# Side-chain swaps in a nanobody against a reverse transcriptase-like protein

The binder covers a patch of helix, strands and loops on a reverse transcriptase-like protein from an Actinomycetes bacterium. This surface mixes hydrophobic side chains with many acidic ones.

Target: MEVDLCRLLRQAPARPDRQPVVVVVRLFTDGGARGNPGPAAYAYVLEREDGEVLASEGRAIGVATNNVAEYSGLVEGLRKAIELGLTHVELVSDSELMVKQMRGEYRVKNEGLKELFLEASRLARTVGTVEYRHVRREQNKLADQLVNDALDAAE

Starting nanobody: QVQLQESGGGLVQAGGSLRLSCAASGTTISTYAMGWYRQAPGKQREWVAGILTNGSTTYADFVKGRFTISRDNAKNTVFLQMNSLKPEDTAVYYCNRFRAANFGPLDPWGKGTQVTVSS

Predicted complex (target, then binder):
Amino acid sequence: MEVDLCRLLRQAPARPDRQPVVVVVRLFTDGGARGNPGPAAYAYVLEREDGEVLASEGRAIGVATNNVAEYSGLVEGLRKAIELGLTHVELVSDSELMVKQMRGEYRVKNEGLKELFLEASRLARTVGTVEYRHVRREQNKLADQLVNDALDAAE
Amino acid sequence: QVQLQESGGGLVQAGGSLRLSCAASGTTISTYAMGWYRQAPGKQREWVAGILTNGSTTYADFVKGRFTISRDNAKNTVFLQMNSLKPEDTAVYYCNRFRAANFGPLDPWGKGTQVTVSS
């Protein structure tokens, strides 16, 4: 009885406005290079709704383009999300290109970037639900700081 | 329930120094970005300094070079060393946790600690 309703109406067996409780975690990512290409770094921050930082990392990746660095943050952030057992992540990035590519709105034409795009797509499917949101840099401050810290430390 | 207790404020002459402390209870600060804010009479509260979960620090332009933020996770405490104080630094100082997006503060606030810098 309720099984048929769940199959027809997805996974919400109770009232329509009641959903299974999903832990909302934001994955802030950033990447950048000093020069394009140039010394590059990525960062990610996994933050719960209450502000707790579950994981964060900034890491220099050697010489790369800005877009490679941006995708590296996404890939490494999604890997950490999987390691932590997260199944619903809101990706927040100031890379409009990457967000649109991950949403399927833009094609990835660059061959080197295609590998990162395919890996990110596979990881997102492994997580389960990943939503992508573009923001301005002023709304991605901690990830931006971690990128700069990683670049400064590598000099 | 989270509580933040600021201390170490007081009256000091211009050019002087103060060290502020913020003891937290009801939460473990090691997994939060922590910061200091200040509010002068009739003004909006403004962010002053932050210390990130990886230990790196960042400062508002108006205080760079004069203030140093630090944390002791074992004591669940954040500090602000304030040097070369100016009358413009007169305010109630608050510590808080802040968000990754825009360094915005979380609830709740403590009572703050008054810093008064005389000429």

Everything said here about structures and binding comes from computational prediction, not measurement. Residues are numbered sequentially along each chain, not by an antibody scheme. Each candidate makes swaps in the running best, initially the starting nanobody.

## Thr31→Ala, Ala101→Val, Phe103→Trp, Leu106→Phe

Problem: In CDR1, Thr31 hydrogen-bonds to target Glu52 and Val53. In CDR3, Ala101 meets target Phe28 and Gln139, Phe103 covers target Lys141 and Leu142, and Leu106 grazes target Asp50 and Gly51. Is binding impaired by these swaps?

Solution: Yes, predicted binding is severely impaired, and the starting design stays. No reliable complex emerges, so no single swap can be blamed.

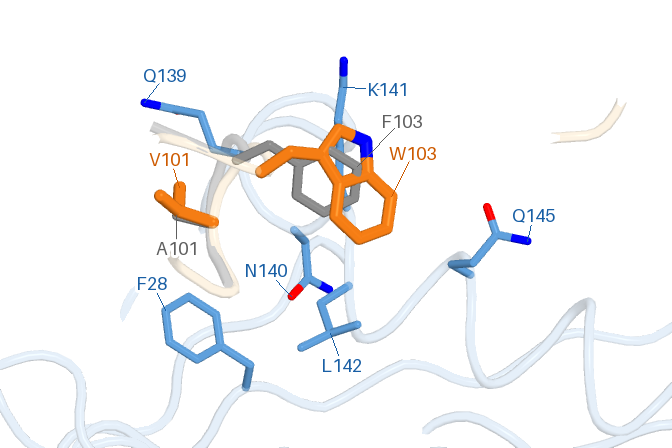
Ala101→Val and Phe103→Trp near target Phe28, Lys141 and Leu142, with old side chains gray, new ones orange and target residues blue. Here and below, any dashes link polar atoms that lie close in one sampled model; the text counts only contacts that most of the models share.

## Asn54→Tyr, Phe103→Tyr

Problem: Asn54 in CDR2 only brushes target Leu146 and Asp149, while Phe103 rests on target Lys141 and Leu142. How would two tyrosines change the interaction?

Solution: They are predicted to strengthen it, and both carry forward. Tyr54 lies against target Leu146 and Asp149, hydrogen-bonding to the latter, while Tyr103 keeps the old contacts. Better reach to the helix plausibly explains the gain, though neither swap is tested alone.

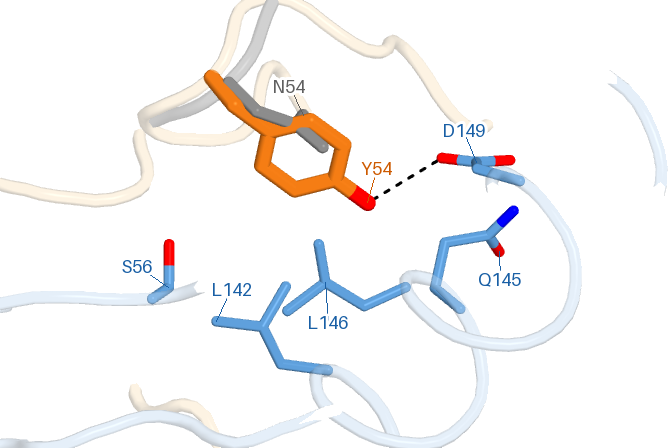
Asn54→Tyr near target Leu146 and Asp149.

## Thr31→Trp, Phe98→Lys

Problem: Thr31 bonds to target Glu52 and Val53, while Phe98 in CDR3 has no consistent target partner. Is this change neutral for binding?

Solution: No, it is predicted to be highly detrimental and is dropped. The binder's placement becomes uncertain. Tryptophan may crowd the interface, or lysine may unsettle CDR3.

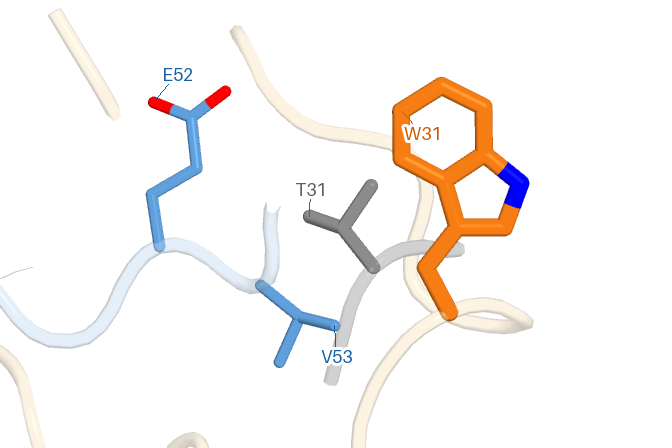
Thr31→Trp beside target Glu52 and Val53.

## Tyr32→Ser, Ala100→Met

Problem: Tyr32 in CDR1 lines target Gly51 and Glu52 and hydrogen-bonds to Asp50. Ala100 in CDR3 nestles against target Phe28 and Leu142, its backbone bonding to Glu47 and Leu142. Is there any binding benefit from these swaps?

Solution: None. The pair is a large predicted liability and is discarded. With no dependable structure, we can only suspect that serine covers too little or methionine needs too much room.

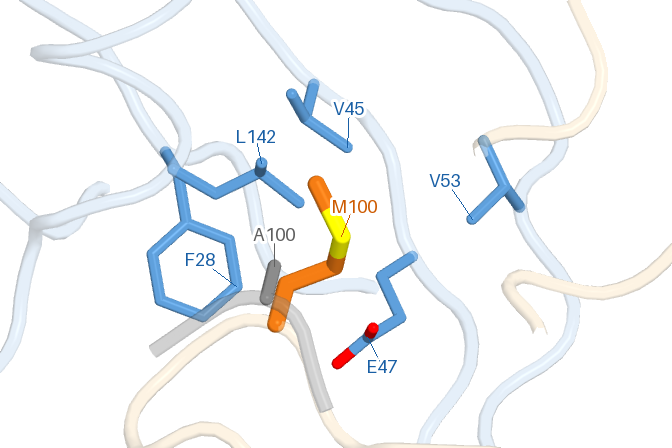
Ala100→Met among target Phe28, Val45 and Leu142.

## Tyr32→Trp, Thr53→Ala, Arg99→Asn, Ala101→Leu

Problem: Tyr32 lines the target's Asp50 loop, Thr53 in CDR2 touches target Val53, Arg99 in CDR3 bonds to the backbone of target Glu49, and Ala101 meets target Phe28. Do these swaps impair binding?

Solution: Yes, greatly in the prediction, so the running best stands. No convincing arrangement appears. Leucine may be too bulky at 101, but any of the four could contribute.

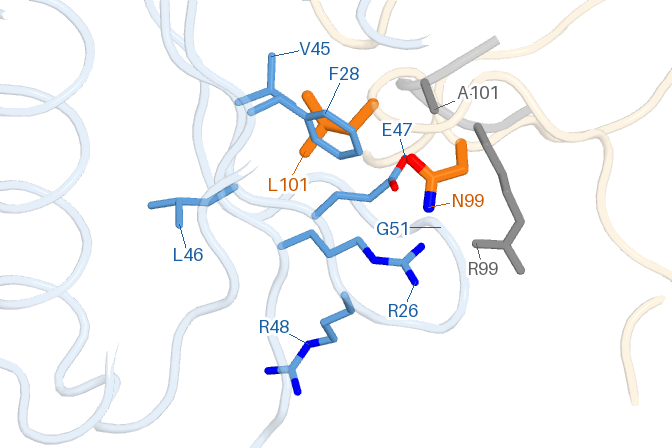
Ala101→Leu and Arg99→Asn, laid onto the earlier pose, near target Phe28 and Glu47.

## Tyr32→Asp, Asn102→Gly

Problem: Tyr32 hydrogen-bonds to target Asp50, and Asn102 in CDR3 to target Gln139. How would these swaps change the interaction?

Solution: They are expected to weaken it sharply, and neither is kept. The complex cannot be modelled reliably. The acidic target loop may repel aspartate, and glycine may loosen CDR3.

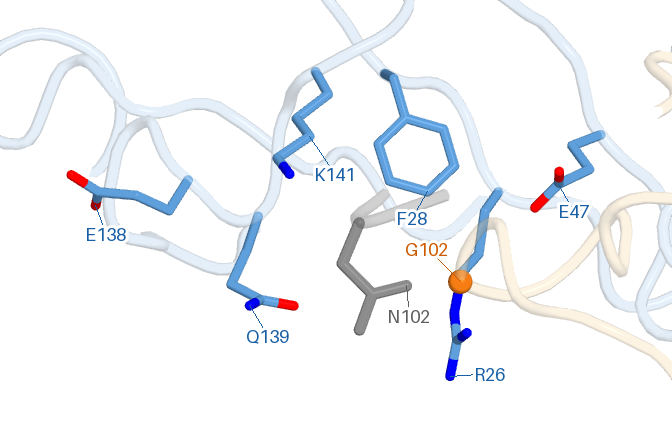
Asn102→Gly, laid onto the earlier pose, near target Glu138 and Gln139.

## Thr31→Arg, Tyr54→Asn, Ser56→Tyr, Leu106→Tyr

Problem: Thr31 bonds to target Glu52. Binder Tyr54 and Ser56 both bond to target Asp149, and Leu106 skims target Asp50 and Gly51. Is this combination neutral for binding?

Solution: No, it is predicted to be beneficial and becomes the running best. Tyr56 takes over Tyr54's role against target Leu146 and Asp149, while Asn54 hydrogen-bonds to the target's Ser56. Arg31 lies against oppositely charged target Glu52, and Tyr106 bonds to target Glu47. Binder Thr58 gains a bond to target Asp149, although Tyr32 and Arg99 lose theirs to the acidic loop. The gain may be shared among several swaps.

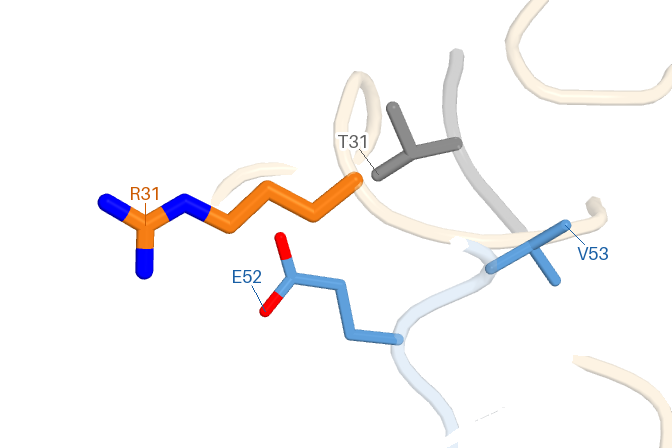
Thr31→Arg beside target Glu52 and Val53.

## Ala33→Ser, Tyr59→Ile

Problem: Ala33 in CDR1 just reaches target Val53, and Tyr59 in CDR2 grazes target Gln145. Does binding benefit from these swaps?

Solution: No, they are a predicted liability and are dropped. Ser33 makes only glancing contact, Ile59 has no lasting partner, and binder Thr58 loses its bond to target Asp149. Tyr59 may help position its neighbour.

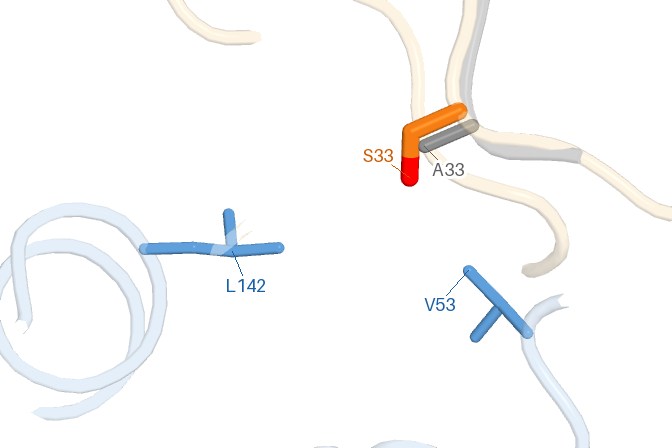
Ala33→Ser near target Val53 and Leu142.

## Tyr56→Lys, Tyr103→His

Problem: Tyr56 covers target Leu146 and bonds to Asp149, while Tyr103 rests on target Lys141 and Leu142. Is binding impaired by replacing them?

Solution: Yes, modelled binding suffers badly, and both tyrosines stay. Lys56 reaches target Leu146 but misses Asp149 despite the complementary charge. His103 keeps the same partners, perhaps with less hydrophobic cover.

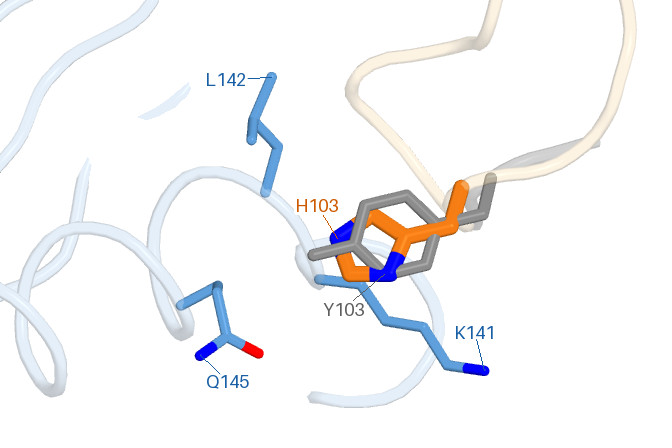
Tyr103→His beside target Lys141, Leu142 and Gln145.

## Tyr59→Asp, Arg99→Asn

Problem: Tyr59 lightly contacts target Gln145, and Arg99 now only brushes target Glu47. How would these swaps change the interaction?

Solution: They weaken it in the prediction and are discarded. Asp59 makes no lasting contact, and Asn99 remains peripheral. Binder Leu52 and Thr58 lose their fit against target Leu146 and Gln145, respectively. A more negative binder may also suit this acidic surface poorly.

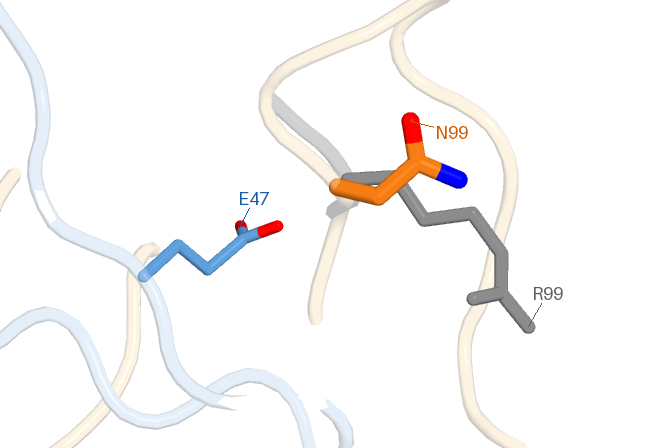
Arg99→Asn near target Glu47.

## Tyr56→Arg, Phe98→Pro, Arg99→Phe, Tyr103→His

Problem: Tyr56 engages target Leu146 and Asp149, Phe98 now joins Tyr103 against target Leu142, and Arg99 skims target Glu47. Are these swaps neutral for binding?

Solution: No, they are computed to be very detrimental, and none is kept. No trustworthy complex results. Removing three aromatic side chains from the helix probably matters, and proline may distort CDR3.

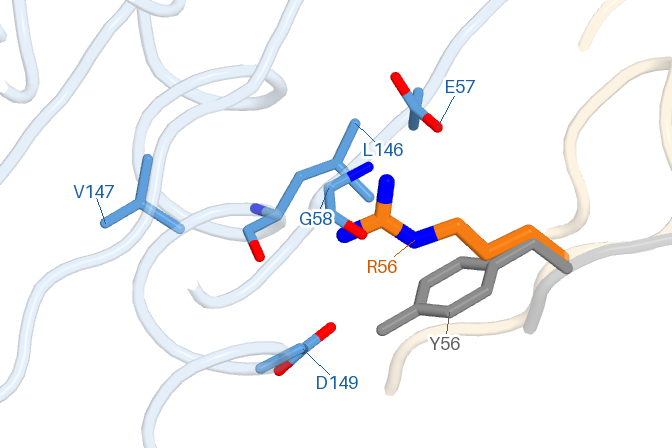
Tyr56→Arg, laid onto the earlier pose, near target Leu146 and Asp149.

## Tyr103→Phe, Tyr106→Phe

Problem: Tyr103 covers target Lys141 and Leu142, while Tyr106 touches target Gly51 and bonds to Glu47. Is there any binding benefit from removing both hydroxyls?

Solution: Yes, there is a predicted benefit, and both swaps carry forward. Phe103 adds contact with target Gln145, and Phe106 lies across target Asp50 and Gly51. Binder Trp47, Thr58 and Tyr59 also gain interactions with target Gln145. Closer packing seems to outweigh the lost hydrogen bond.

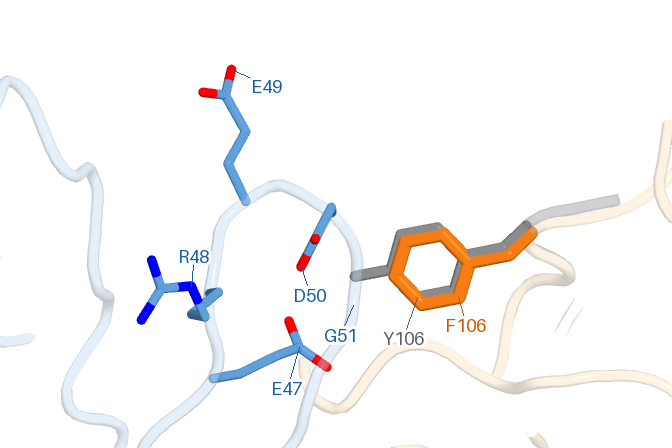
Tyr106→Phe near target Glu47, Asp50 and Gly51.

## Ala101→Asp, Phe103→Trp

Problem: Ala101 meets target Phe28 and Gln139, and Phe103 spans target Lys141, Leu142 and Gln145. Is binding impaired by these swaps?

Solution: Yes, predicted binding is impaired, so the running best holds. Both residues keep their partners, so contacts do not explain the loss. Placing a charge beside target Phe28 may be costly.

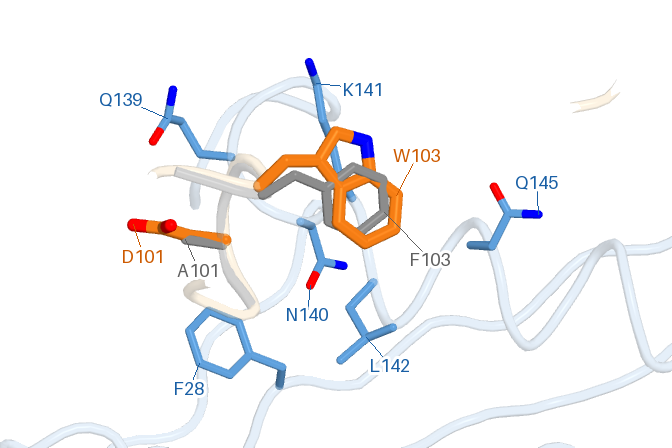
Ala101→Asp and Phe103→Trp near target Phe28, Gln139 and Leu142.

## Tyr56→Thr, Phe103→Gly

Problem: Both rings lie on the target helix, Tyr56 at Leu146 and Asp149, and Phe103 at Lys141, Leu142 and Gln145. How would smaller residues change the interaction?

Solution: They are predicted to weaken it greatly and are dropped. Thr56 scarcely reaches target Leu146, and Gly103 only grazes target Lys141. Lost coverage of the helix is the likely cause.

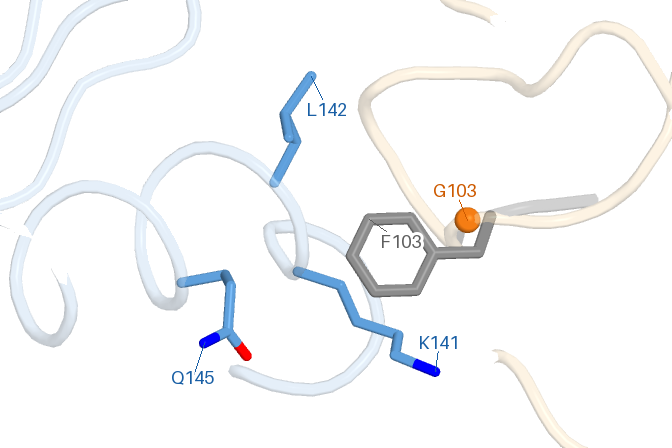
Phe103→Gly beside target Lys141, Leu142 and Gln145.

## Ala101→Gly, Phe106→Tyr

Problem: Ala101 fits against target Phe28 and Gln139, and Phe106 against target Asp50 and Gly51. Is this change neutral for binding?

Solution: No, it is strongly detrimental in the prediction and is not kept. Gly101 retains backbone bonds to target Asn140 and Lys141 but loses alanine's packing, while Tyr106 touches only target Gly51. The missing methyl group probably matters, though its effect is not isolated.

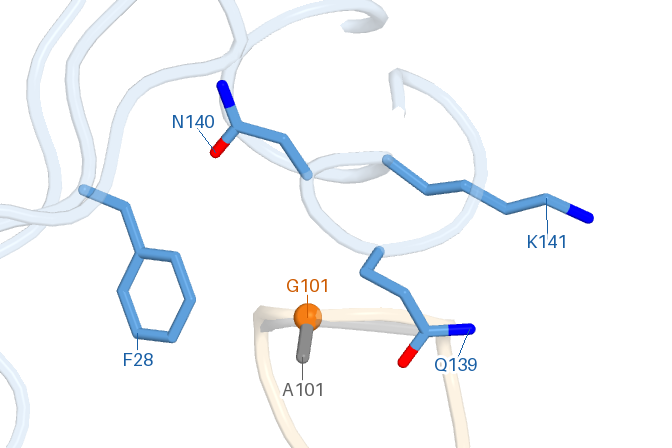
Ala101→Gly near target Phe28, Gln139, Asn140 and Lys141.

## What this target wants from a binder

The overall best is the candidate made by Tyr103→Phe and Tyr106→Phe. Its net changes from the start are Thr31→Arg, Ser56→Tyr and Leu106→Phe. It is predicted to bind far better, with a confidently modelled interface.

Final nanobody: QVQLQESGGGLVQAGGSLRLSCAASGTTISRYAMGWYRQAPGKQREWVAGILTNGYTTYADFVKGRFTISRDNAKNTVFLQMNSLKPEDTAVYYCNRFRAANFGPFDPWGKGTQVTVSS

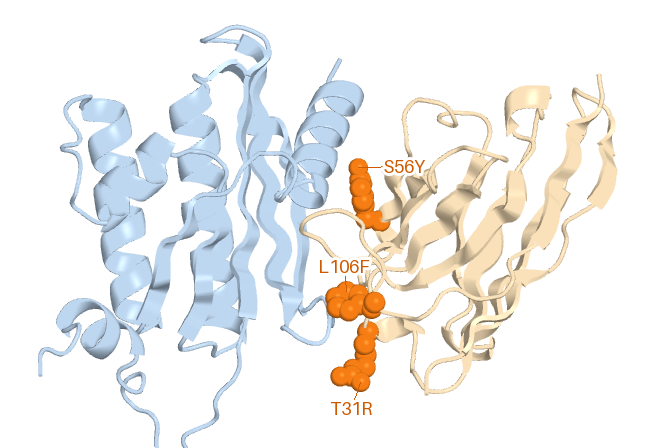
The final complex, with the target pale blue, the binder pale orange and side chains that differ from the start as orange spheres.

The predictions favor aromatic cover on the target helix: binder Tyr56 over Leu146, bonding to Asp149, and binder Phe103 over Lys141, Leu142 and Gln145. Binder Leu52 and Phe98 add hydrophobic contact, and Thr58 adds hydrogen bonds. Beside target Phe28, they favor alanines at binder positions 100 and 101, which combine a compact fit with backbone hydrogen bonds.

Along the acidic loop, they favor the rings of binder Tyr32 and Phe106, with Arg31 forming a salt bridge to target Glu52. Framework Lys64 likewise pairs with target Asp149 and Asp152.

The predictions disfavor candidates that enlarge either alanine, put glycine at 101, replace Tyr32 or Tyr59, introduce aspartate, or strip the rings from 56 and 103. Because every candidate combines swaps, these preferences for single positions remain inferences.